The binder covered a patch of a bacterial glyoxalase made up of one face of a helix, the strand beside it and the loop that follows. This surface mixed hydrophobic side chains with charged ones and with backbone groups available for hydrogen bonding. The binder, a 92-residue miniprotein, met it mainly with a β-sheet and a loop.

Target sequence: MRIGFVRVFVSDFKKSIEFYTRTLGMELDYTDGCYWAQFKSGDDVSLAIESCEPARMEEGSKLVGRFVGVTLLVEDISKTYTQLCDKQVEFTGPPEKQSWGGTLAHFKDPSGNVLTIMESKS

Starting binder sequence: GSVSLFSVRKRLPDGSVFLRFVVVAENEEAEEIFREANAEAGLPDGEEEEPEPGLFFFDFEDISDEEAEELKEAFRRLVRRVARRLRARRAR

Structure prediction before any mutation:
């Protein structure tokens, strides 16, 4: 078995497509209706957004607006942080170095989900 | 309020291309202008779907790489025209 997808549950599908593509710079790979979009990651695990409709998934709405545990690797976190702030992305704080050595910042998507960027210089 | 254009491109087993355009209109004004501009443009017929208001899919199957590039440029031109019309309305 292998990890295929990381699913991020969203409340506004249309606004979320724009955020993950135009704002974050991800490339759209596949869409199905107004409830599923997945983004290219080469040969790696794909990130997907899934719209929670109460009529289709009774428990799905409880998964929106959470800390989702997705970490996006970036080469220059200070530059990325500034660029995303200029696009009015909400961060919970500036990039901070952690005790274990990594530098992280956390941001919110349009549905209130919290994702992470981490510096990873090549 | 704007209109955004994205695309999904897949190579089919027979070597031809599947191409989906995804158009997102931020609000009802953008949606309305897009519908008007799209009708005026007379673009090639594809399979059209609107899964929710202001989200449009335009699917083209069994096309060549050259046809795919022509369609991409045509849709880019359409969306730029919509953006221009939206700016003109806001300047009033």
């Amino acid at each position: 078995m292998r990890i295929g997808f990381v699913r991020v549950f969203v409340s506004d599908f249309k606004k979320s497509i724009e955020f993950y593509t135009r704002t974050l710079g991800m490339e759209l790979d596949y869409t199905d209706g107004c409830y599923w979009a997945q983004f290219k990651s080469g040969d790696d695990v794909s990130l997907a957004i899934e719209s929670c409709e109460p009529a289709r998934m009774e428990e799905g709405s409880k998964l929106v607006g959470r800390f989702v545990g997705v970490t996006l690797l970036v080469e220059d976190i200070s530059k990325t942080y500034t660029q995303l702030c200029d696009k009015q992305v909400e961060f919970t704080g500036p990039p901070e170095k952690q005790s274990w050595g990594g530098t992280l910042a956390h941001f919110k998507d349009p549905s209130g989900n919290v994702l992470t960027i981490m510096e990873s210089k090549s | 309020g704007s209109v955004s254009l994205f695309s999904v491109r897949k190579r089919l087993p027979d070597g031809s291309v599947f191409l989906r355009f995804v158009v997102v209109a931020e609000n009802e004004e953008a949606e309305e202008i897009f519908r008007e501009a799209n009708a005026e443009a007379g673009l090639p017929d594809g399979e059209e779907e609107e899964p929710e208001p202001g989200l449009f899919f335009f699917d083209f199957e069994d096309i060549s790489d050259e046809e795919a590039e022509e369609l991409k440029e045509a849709f880019r031109r359409l969306v730029r025209r919509v953006a221009r019309r939206l700016r003109a309305r806001r300047a009033r």

The target's helix presented Phe13, Lys14, Ile17, Glu18, Thr21 and Arg22, its strand ran from Leu28 to Asp32, and its loop supplied Gly33 and Cys34. All structures and binding effects described here were computed, not measured. Each variant was built on and compared with the incumbent, the best design up to that point.

## Variant 1: P53D

The P53D variant, modelled in complex with the target, was seemingly a weaker binder. Pro53, in a binder loop, had hydrogen-bonded through its backbone to the target's Lys14, and with aspartate there the complex could not be modelled reliably. Aspartate offers the same backbone carbonyl, so proline's rigidity may have been what kept that group in place.

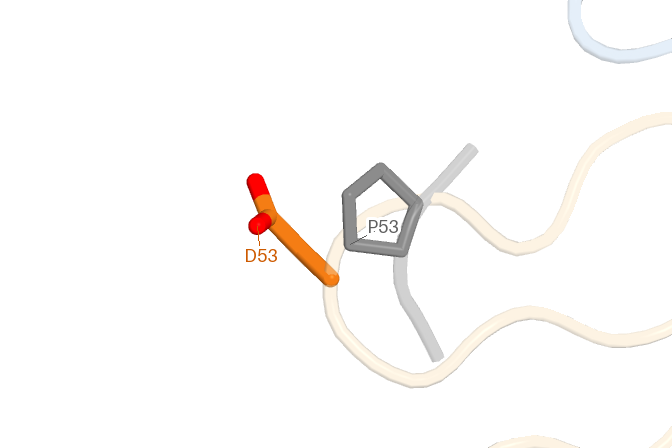
P53D, with no target residue near enough to draw; close-ups show the old side chain in gray, the new one in orange and target residues in blue. In every panel, a dashed line is a polar contact in that particular model; a bond that most other predictions lack is treated as absent in the text.

## Variant 2: F6M + R20L + L55M

Here is what F6M + R20L + L55M did to the binder: it sharply lowered predicted affinity. Phe6 had rested on the target's Ile17, Glu18 and Thr21, Arg20 had hydrogen-bonded to Thr31, and Leu55 had lain against Phe13 and Cys34. No dependable binding mode remained. An aromatic ring, a hydrogen-bond donor and a branched side chain went at once, so this variant could not single out a cause.

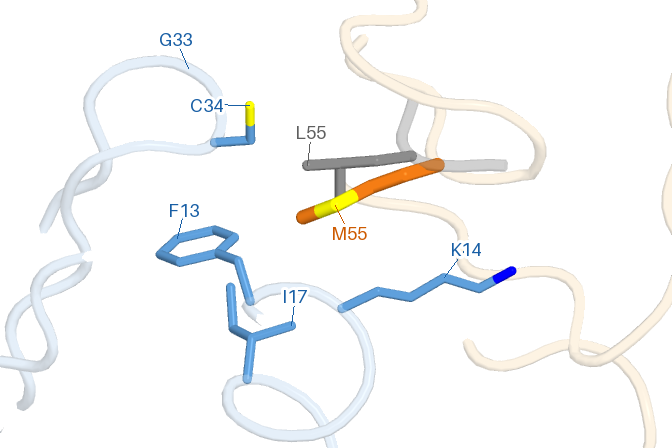
L55M beside the target's Phe13, Lys14, Ile17, Gly33 and Cys34.

## Variant 3: S2E + V22W + P51M

When S2E + V22W + P51M was introduced into the incumbent, predicted binding was greatly weakened. Ser2 had only grazed the target's Arg22, whereas Val22, on the binder's second strand, had touched Leu28, and Pro51 had covered Gly33 and Cys34. The variant's placement was uncertain. Crowding by tryptophan or a looser loop could be responsible, but neither replacement was tested alone.

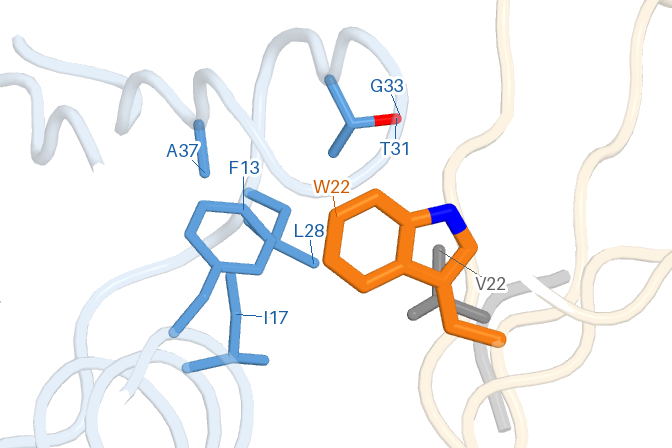
V22W among target residues including Phe13, Ile17, Leu28 and Thr31.

## Variant 4: L55I

Computed binding under L55I was severely impaired. Leu55, on the binder's fourth strand, had fitted against the target's Phe13 and Cys34, and its isomer gave no convincing complex. Isoleucine is similarly hydrophobic but branches closer to the backbone, which suggested that this spot was sensitive to shape.

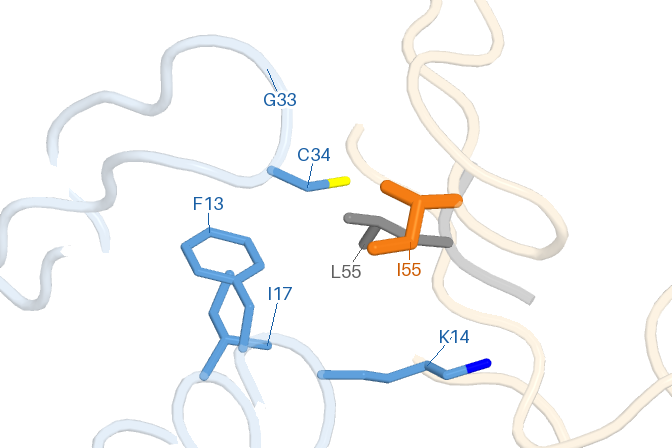
L55I near the target's Phe13, Lys14, Ile17, Gly33 and Cys34.

## Variant 5: S4V

With S4V, the binder's modelled hold on the target loosened greatly. Ser4, on the first strand, had hydrogen-bonded to the target's Glu18 and Arg22. Valine has no hydroxyl to offer these charged partners, a plausible reason why the prediction no longer settled on an arrangement.

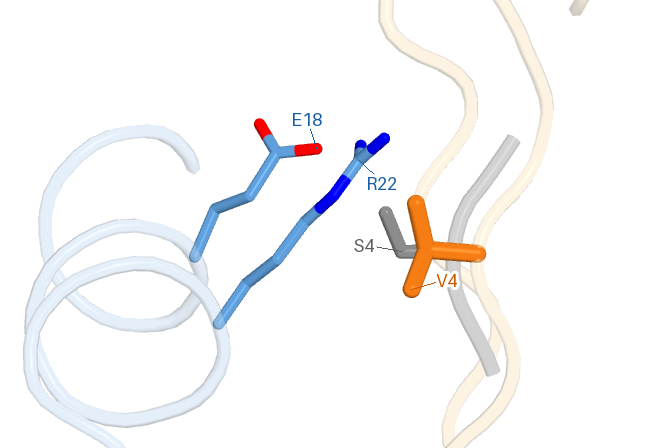
S4V beside the target's Glu18 and Arg22.

## Variant 6: V8L

The V8L variant, modelled with the target, was seemingly no different as a binder. Val8, also on the first strand, had touched the target's Leu28 and Asp29, while leucine touched Leu28 and Tyr30. Meanwhile the binder's Lys10 lost its salt bridge to Asp29 and its hydrogen bond to that residue's backbone. Gain and loss may have cancelled, and valine stayed.

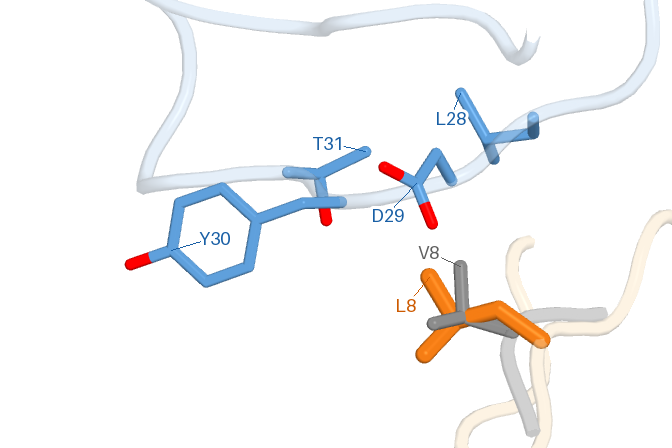
V8L along the target strand from Leu28 to Thr31.

## Variant 7: L55M

On its own, L55M cut predicted affinity steeply. Leucine's contacts with the target's Phe13 and Cys34 gave way to a complex too uncertain to interpret. Unbranched, flexible methionine, like isoleucine, apparently could not reproduce leucine's fit. This replacement would have sufficed to explain variant 2, although that did not clear the other two made there.

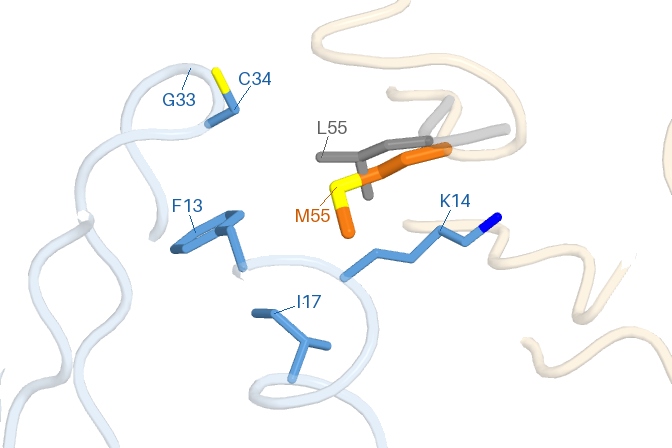
L55M alone, with the target's Phe13, Lys14, Ile17, Gly33 and Cys34.

## Variant 8: V24H

When V24H entered the incumbent, predicted binding fell a long way. Val24, on the second strand, had leaned against Lys14 and Glu18 of the target helix, and histidine left no trustworthy pose. Charged residues have nonpolar stems, and these may suit an aliphatic neighbour better than a polar ring.

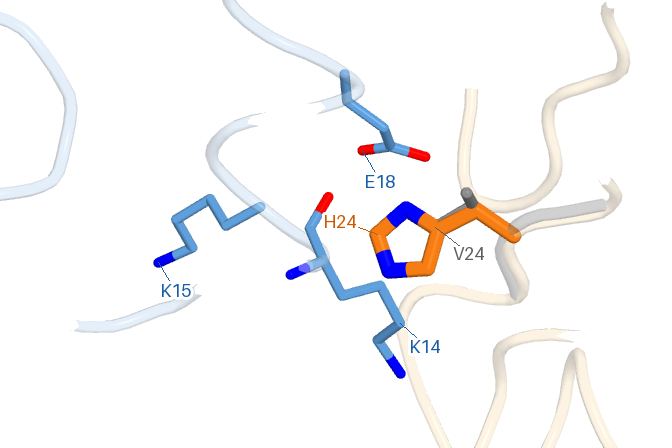
V24H laid onto the earlier design's pose, near the target's Lys14, Lys15 and Glu18.

## Variant 9: S4P

Modelled binding under S4P was impaired. Proline lay against the target's Arg22 but lacked serine's hydrogen bonds to it and to Glu18. Elsewhere the binder's Lys10 gained packing on Asp29, but Val24 lost touch with Glu18, and the binder's Glu26 came close to that like-charged residue. As with valine, removing the polar group seemed costly.

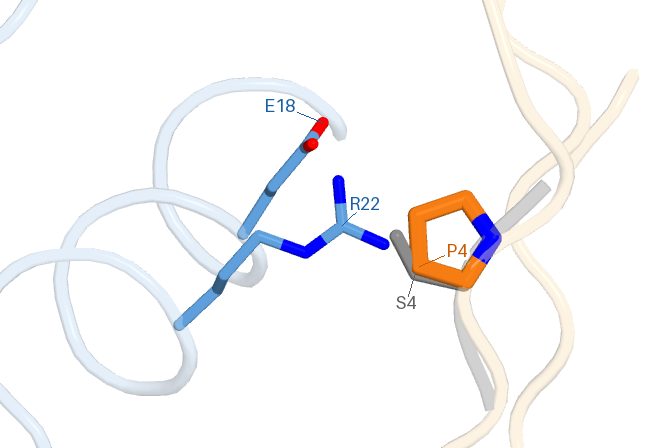
S4P next to the target's Glu18 and Arg22.

## Variant 10: V8F

With V8F, the binder's predicted grip tightened. Phenylalanine kept valine's contacts with the target's Leu28 and Asp29 and extended along the strand to Tyr30 and Thr31. Unlike leucine, it reached Tyr30 without sacrificing the bonds between the binder's Lys10 and Asp29, which probably explained the difference. This variant became the incumbent.

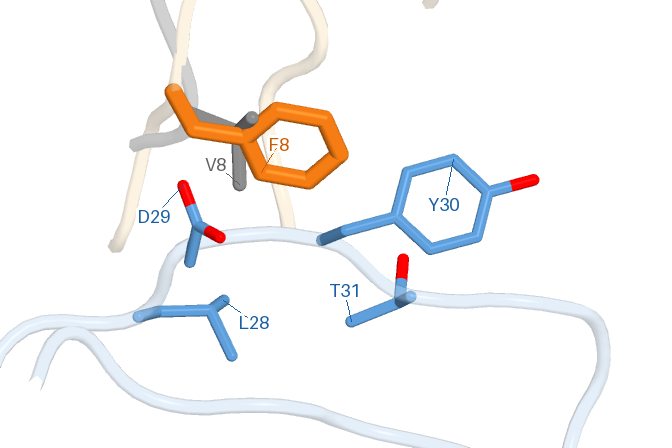
V8F against the target's Leu28, Asp29, Tyr30 and Thr31.

## Variant 11: V24I

The V24I variant, modelled on the target, appeared to be a stronger binder. Isoleucine still touched the target's Lys14 and Glu18, and also reached Ile17. The binder's Ala25 lost its backbone hydrogen bond to Lys14, while an unfavorable approach of the binder's Glu52 to the target's Asp12 disappeared. Added hydrophobic contact and reduced repulsion plausibly outweighed the lost bond, and V24I was carried forward.

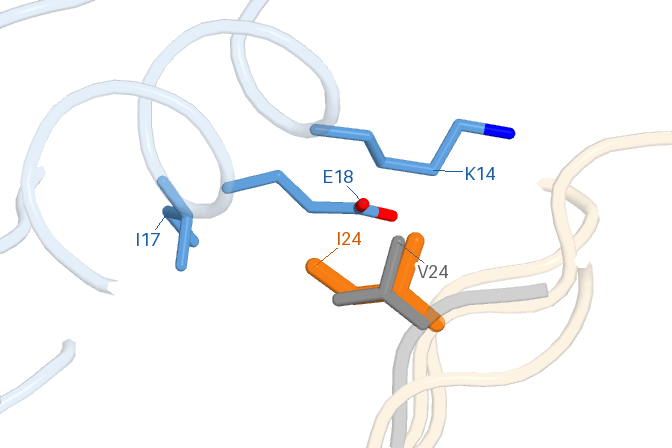
V24I facing the target's Lys14, Ile17 and Glu18.

## Variant 12: F57Y

Here is what F57Y did: it raised predicted affinity. Phe57, on the fourth strand, had lain over the target's Thr31 and Gly33. Tyrosine preserved that packing and added hydrogen bonds to Thr31 and the backbone of Gly33. The ring was evidently already placed where a hydroxyl could find partners, and F57Y joined the incumbent.

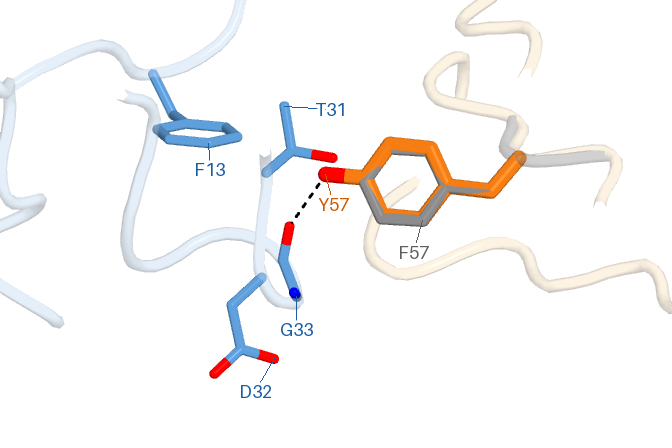
F57Y with the target's Phe13, Thr31, Asp32 and Gly33.

## Variant 13: F8I

When F8I was introduced, computed binding was left essentially unchanged. In the current incumbent, Phe8 touched the target's Leu28, Asp29 and Tyr30, and isoleucine covered the same residues. Coverage of this strand therefore seemed to matter more than aromaticity. The incumbent kept phenylalanine.

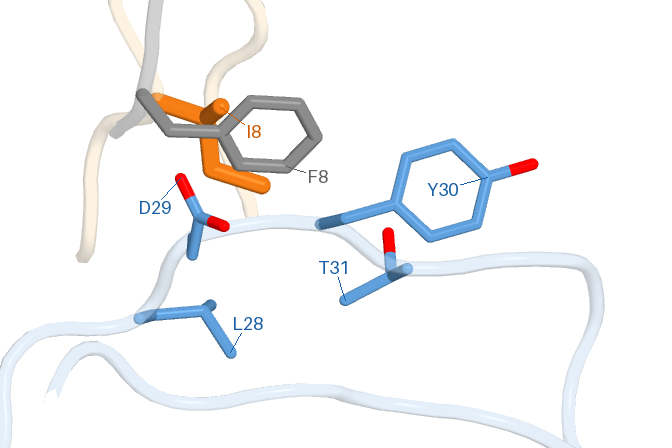
F8I along the target strand from Leu28 to Thr31.

## Variant 14: L5F + F8D + L55F

Predicted binding under L5F + F8D + L55F was badly impaired. Leu5 had made no consistent target contact, Phe8 had covered Leu28 to Tyr30, and Leu55 now lay against Phe13, Lys14 and Cys34. No credible complex emerged. Aspartate might have been repelled by the target's Asp29, and phenylalanine might have overfilled position 55, but the effects could not be separated.

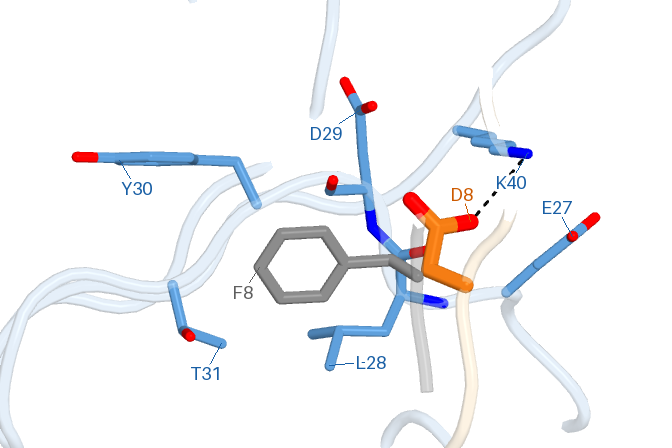
F8D near the target's Glu27 to Thr31 and Lys40.

## Variant 15: S4D

With S4D, the modelled hold on the target stayed about the same. Ser4 by now hydrogen-bonded only to the target's Glu18. Aspartate touched both Glu18 and Arg22, forming a salt bridge with the arginine while bringing its negative charge near the glutamate. Attraction and repulsion probably offset each other, and serine was retained.

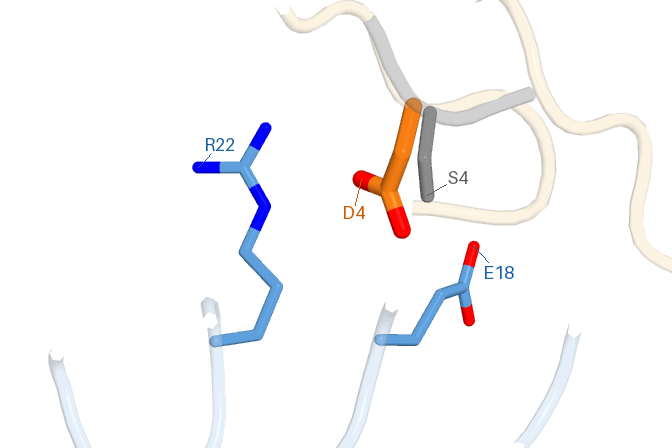
S4D with the target's Glu18 and Arg22.

## Variant 16: Y57Q

The Y57Q variant, modelled with the target, was seemingly a far weaker binder. Tyr57 had both covered and hydrogen-bonded to the target's Thr31 and Gly33, whereas the glutamine variant could not be placed reliably. Glutamine can form hydrogen bonds but has no broad, rigid ring, suggesting that the packing was important.

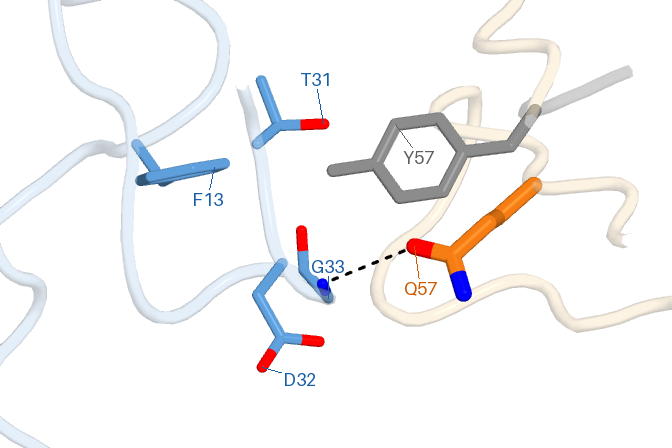
Y57Q near the target's Phe13, Thr31, Asp32 and Gly33.

## Variant 17: Y57D

Y57D drove predicted affinity far down. Tyrosine's contacts with the target's Thr31 and Gly33 were again replaced by an unresolved binding mode. Aspartate is shorter than glutamine and would carry a negative charge near the target's Asp32, but the missing ring was the simplest explanation common to both.

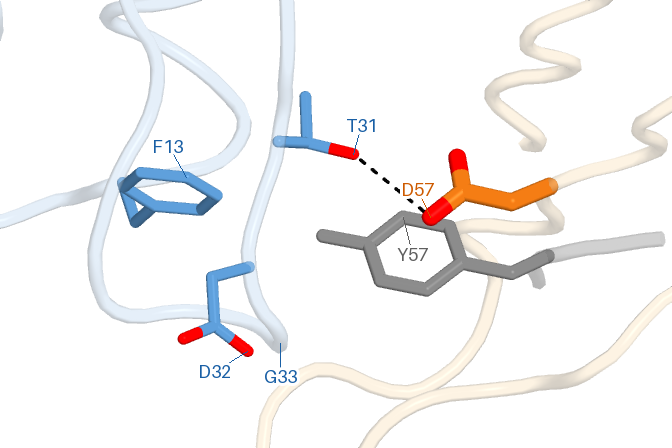
Y57D beside the target's Phe13, Thr31, Asp32 and Gly33.

## Variant 18: F6W + F8I + E52M

When F6W + F8I + E52M was introduced, predicted binding improved. Like Phe6 in the incumbent, tryptophan lay across the target's Ile17, Glu18, Thr21, Arg22 and Leu28, and it added a hydrogen bond to Thr21. Ile8 kept the contacts with Leu28 to Tyr30, and Met52 touched Lys14 and Cys34 as the loop's glutamate had, but without a charge. Since F8I alone had been neutral, the gain probably involved Trp6, Met52 or both. All three were carried forward.

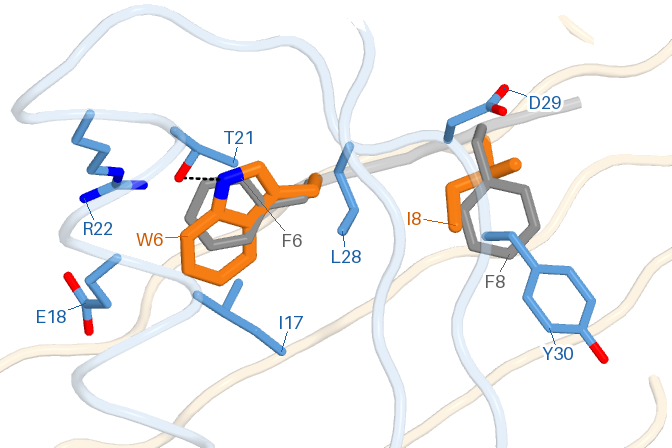
F6W + F8I with the target's Ile17, Glu18, Thr21, Arg22 and Leu28 to Tyr30.

## Variant 19: R20N

Computed binding under R20N was impaired. Arg20, on the second strand, had hydrogen-bonded to the side chain and backbone of the target's Thr31, which the shorter asparagine hardly reached. The binder's Tyr57 also lost its hydrogen bond to Thr31, suggesting that arginine supported a shared polar network. Arginine stayed.

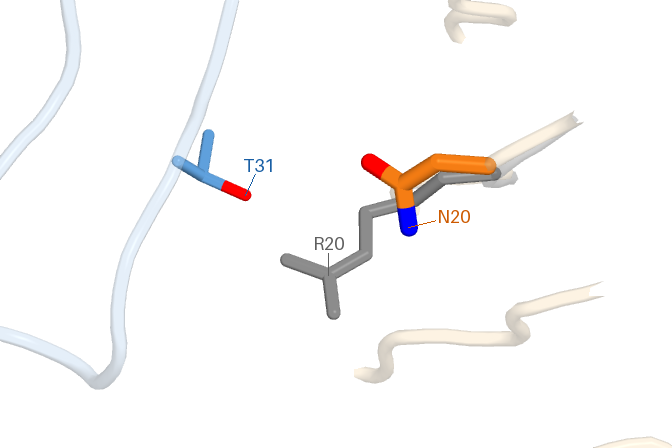
R20N beside the target's Thr31.

## The final design and the target's preferences

The best design was variant 18, which differed from the start by F6W + V8I + V24I + E52M + F57Y. It had a confidently modelled interface and was predicted to bind far better than the starting design.

Final binder sequence: GSVSLWSIRKRLPDGSVFLRFVVIAENEEAEEIFREANAEAGLPDGEEEEPMPGLFYFDFEDISDEEAEELKEAFRRLVRRVARRLRARRAR

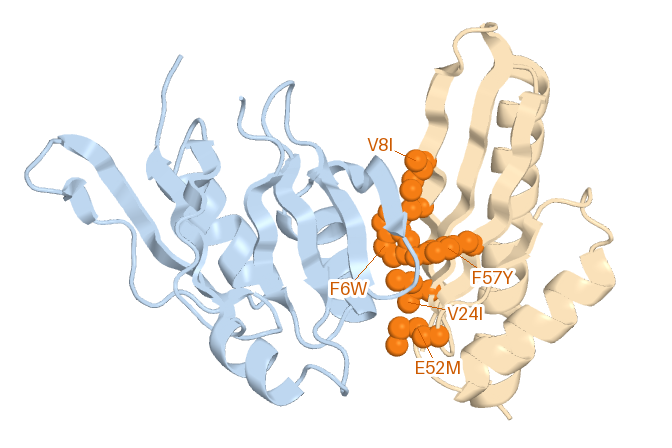
The whole final complex, with the target in pale blue, the binder in pale orange and side chains that differ from the start as orange spheres.

Against the target helix, the predictions favored isoleucine at binder position 24, reaching Ile17, and a small polar residue at 4, beside Glu18 and Arg22. The best design also had a large aromatic at 6 and methionine at 52, though Trp6 and Met52 were supported only in combination.

Along the target strand, they favored phenylalanine or isoleucine at 8, covering Leu28 to Tyr30 while leaving the binder's Lys10 paired with Asp29. Around Thr31 and Gly33, they favored the long reach of arginine at 20 and the ring and hydroxyl of tyrosine at 57. Near Phe13, Lys14 and Cys34, they favored keeping Leu55 and Pro53. The binder's Val22 and Pro51 completed the interface but were never varied alone.

The predictions argued against valine or proline at 4, shortening Arg20, a polar ring at 24, losing the ring at 57, and even conservative replacement of Leu55.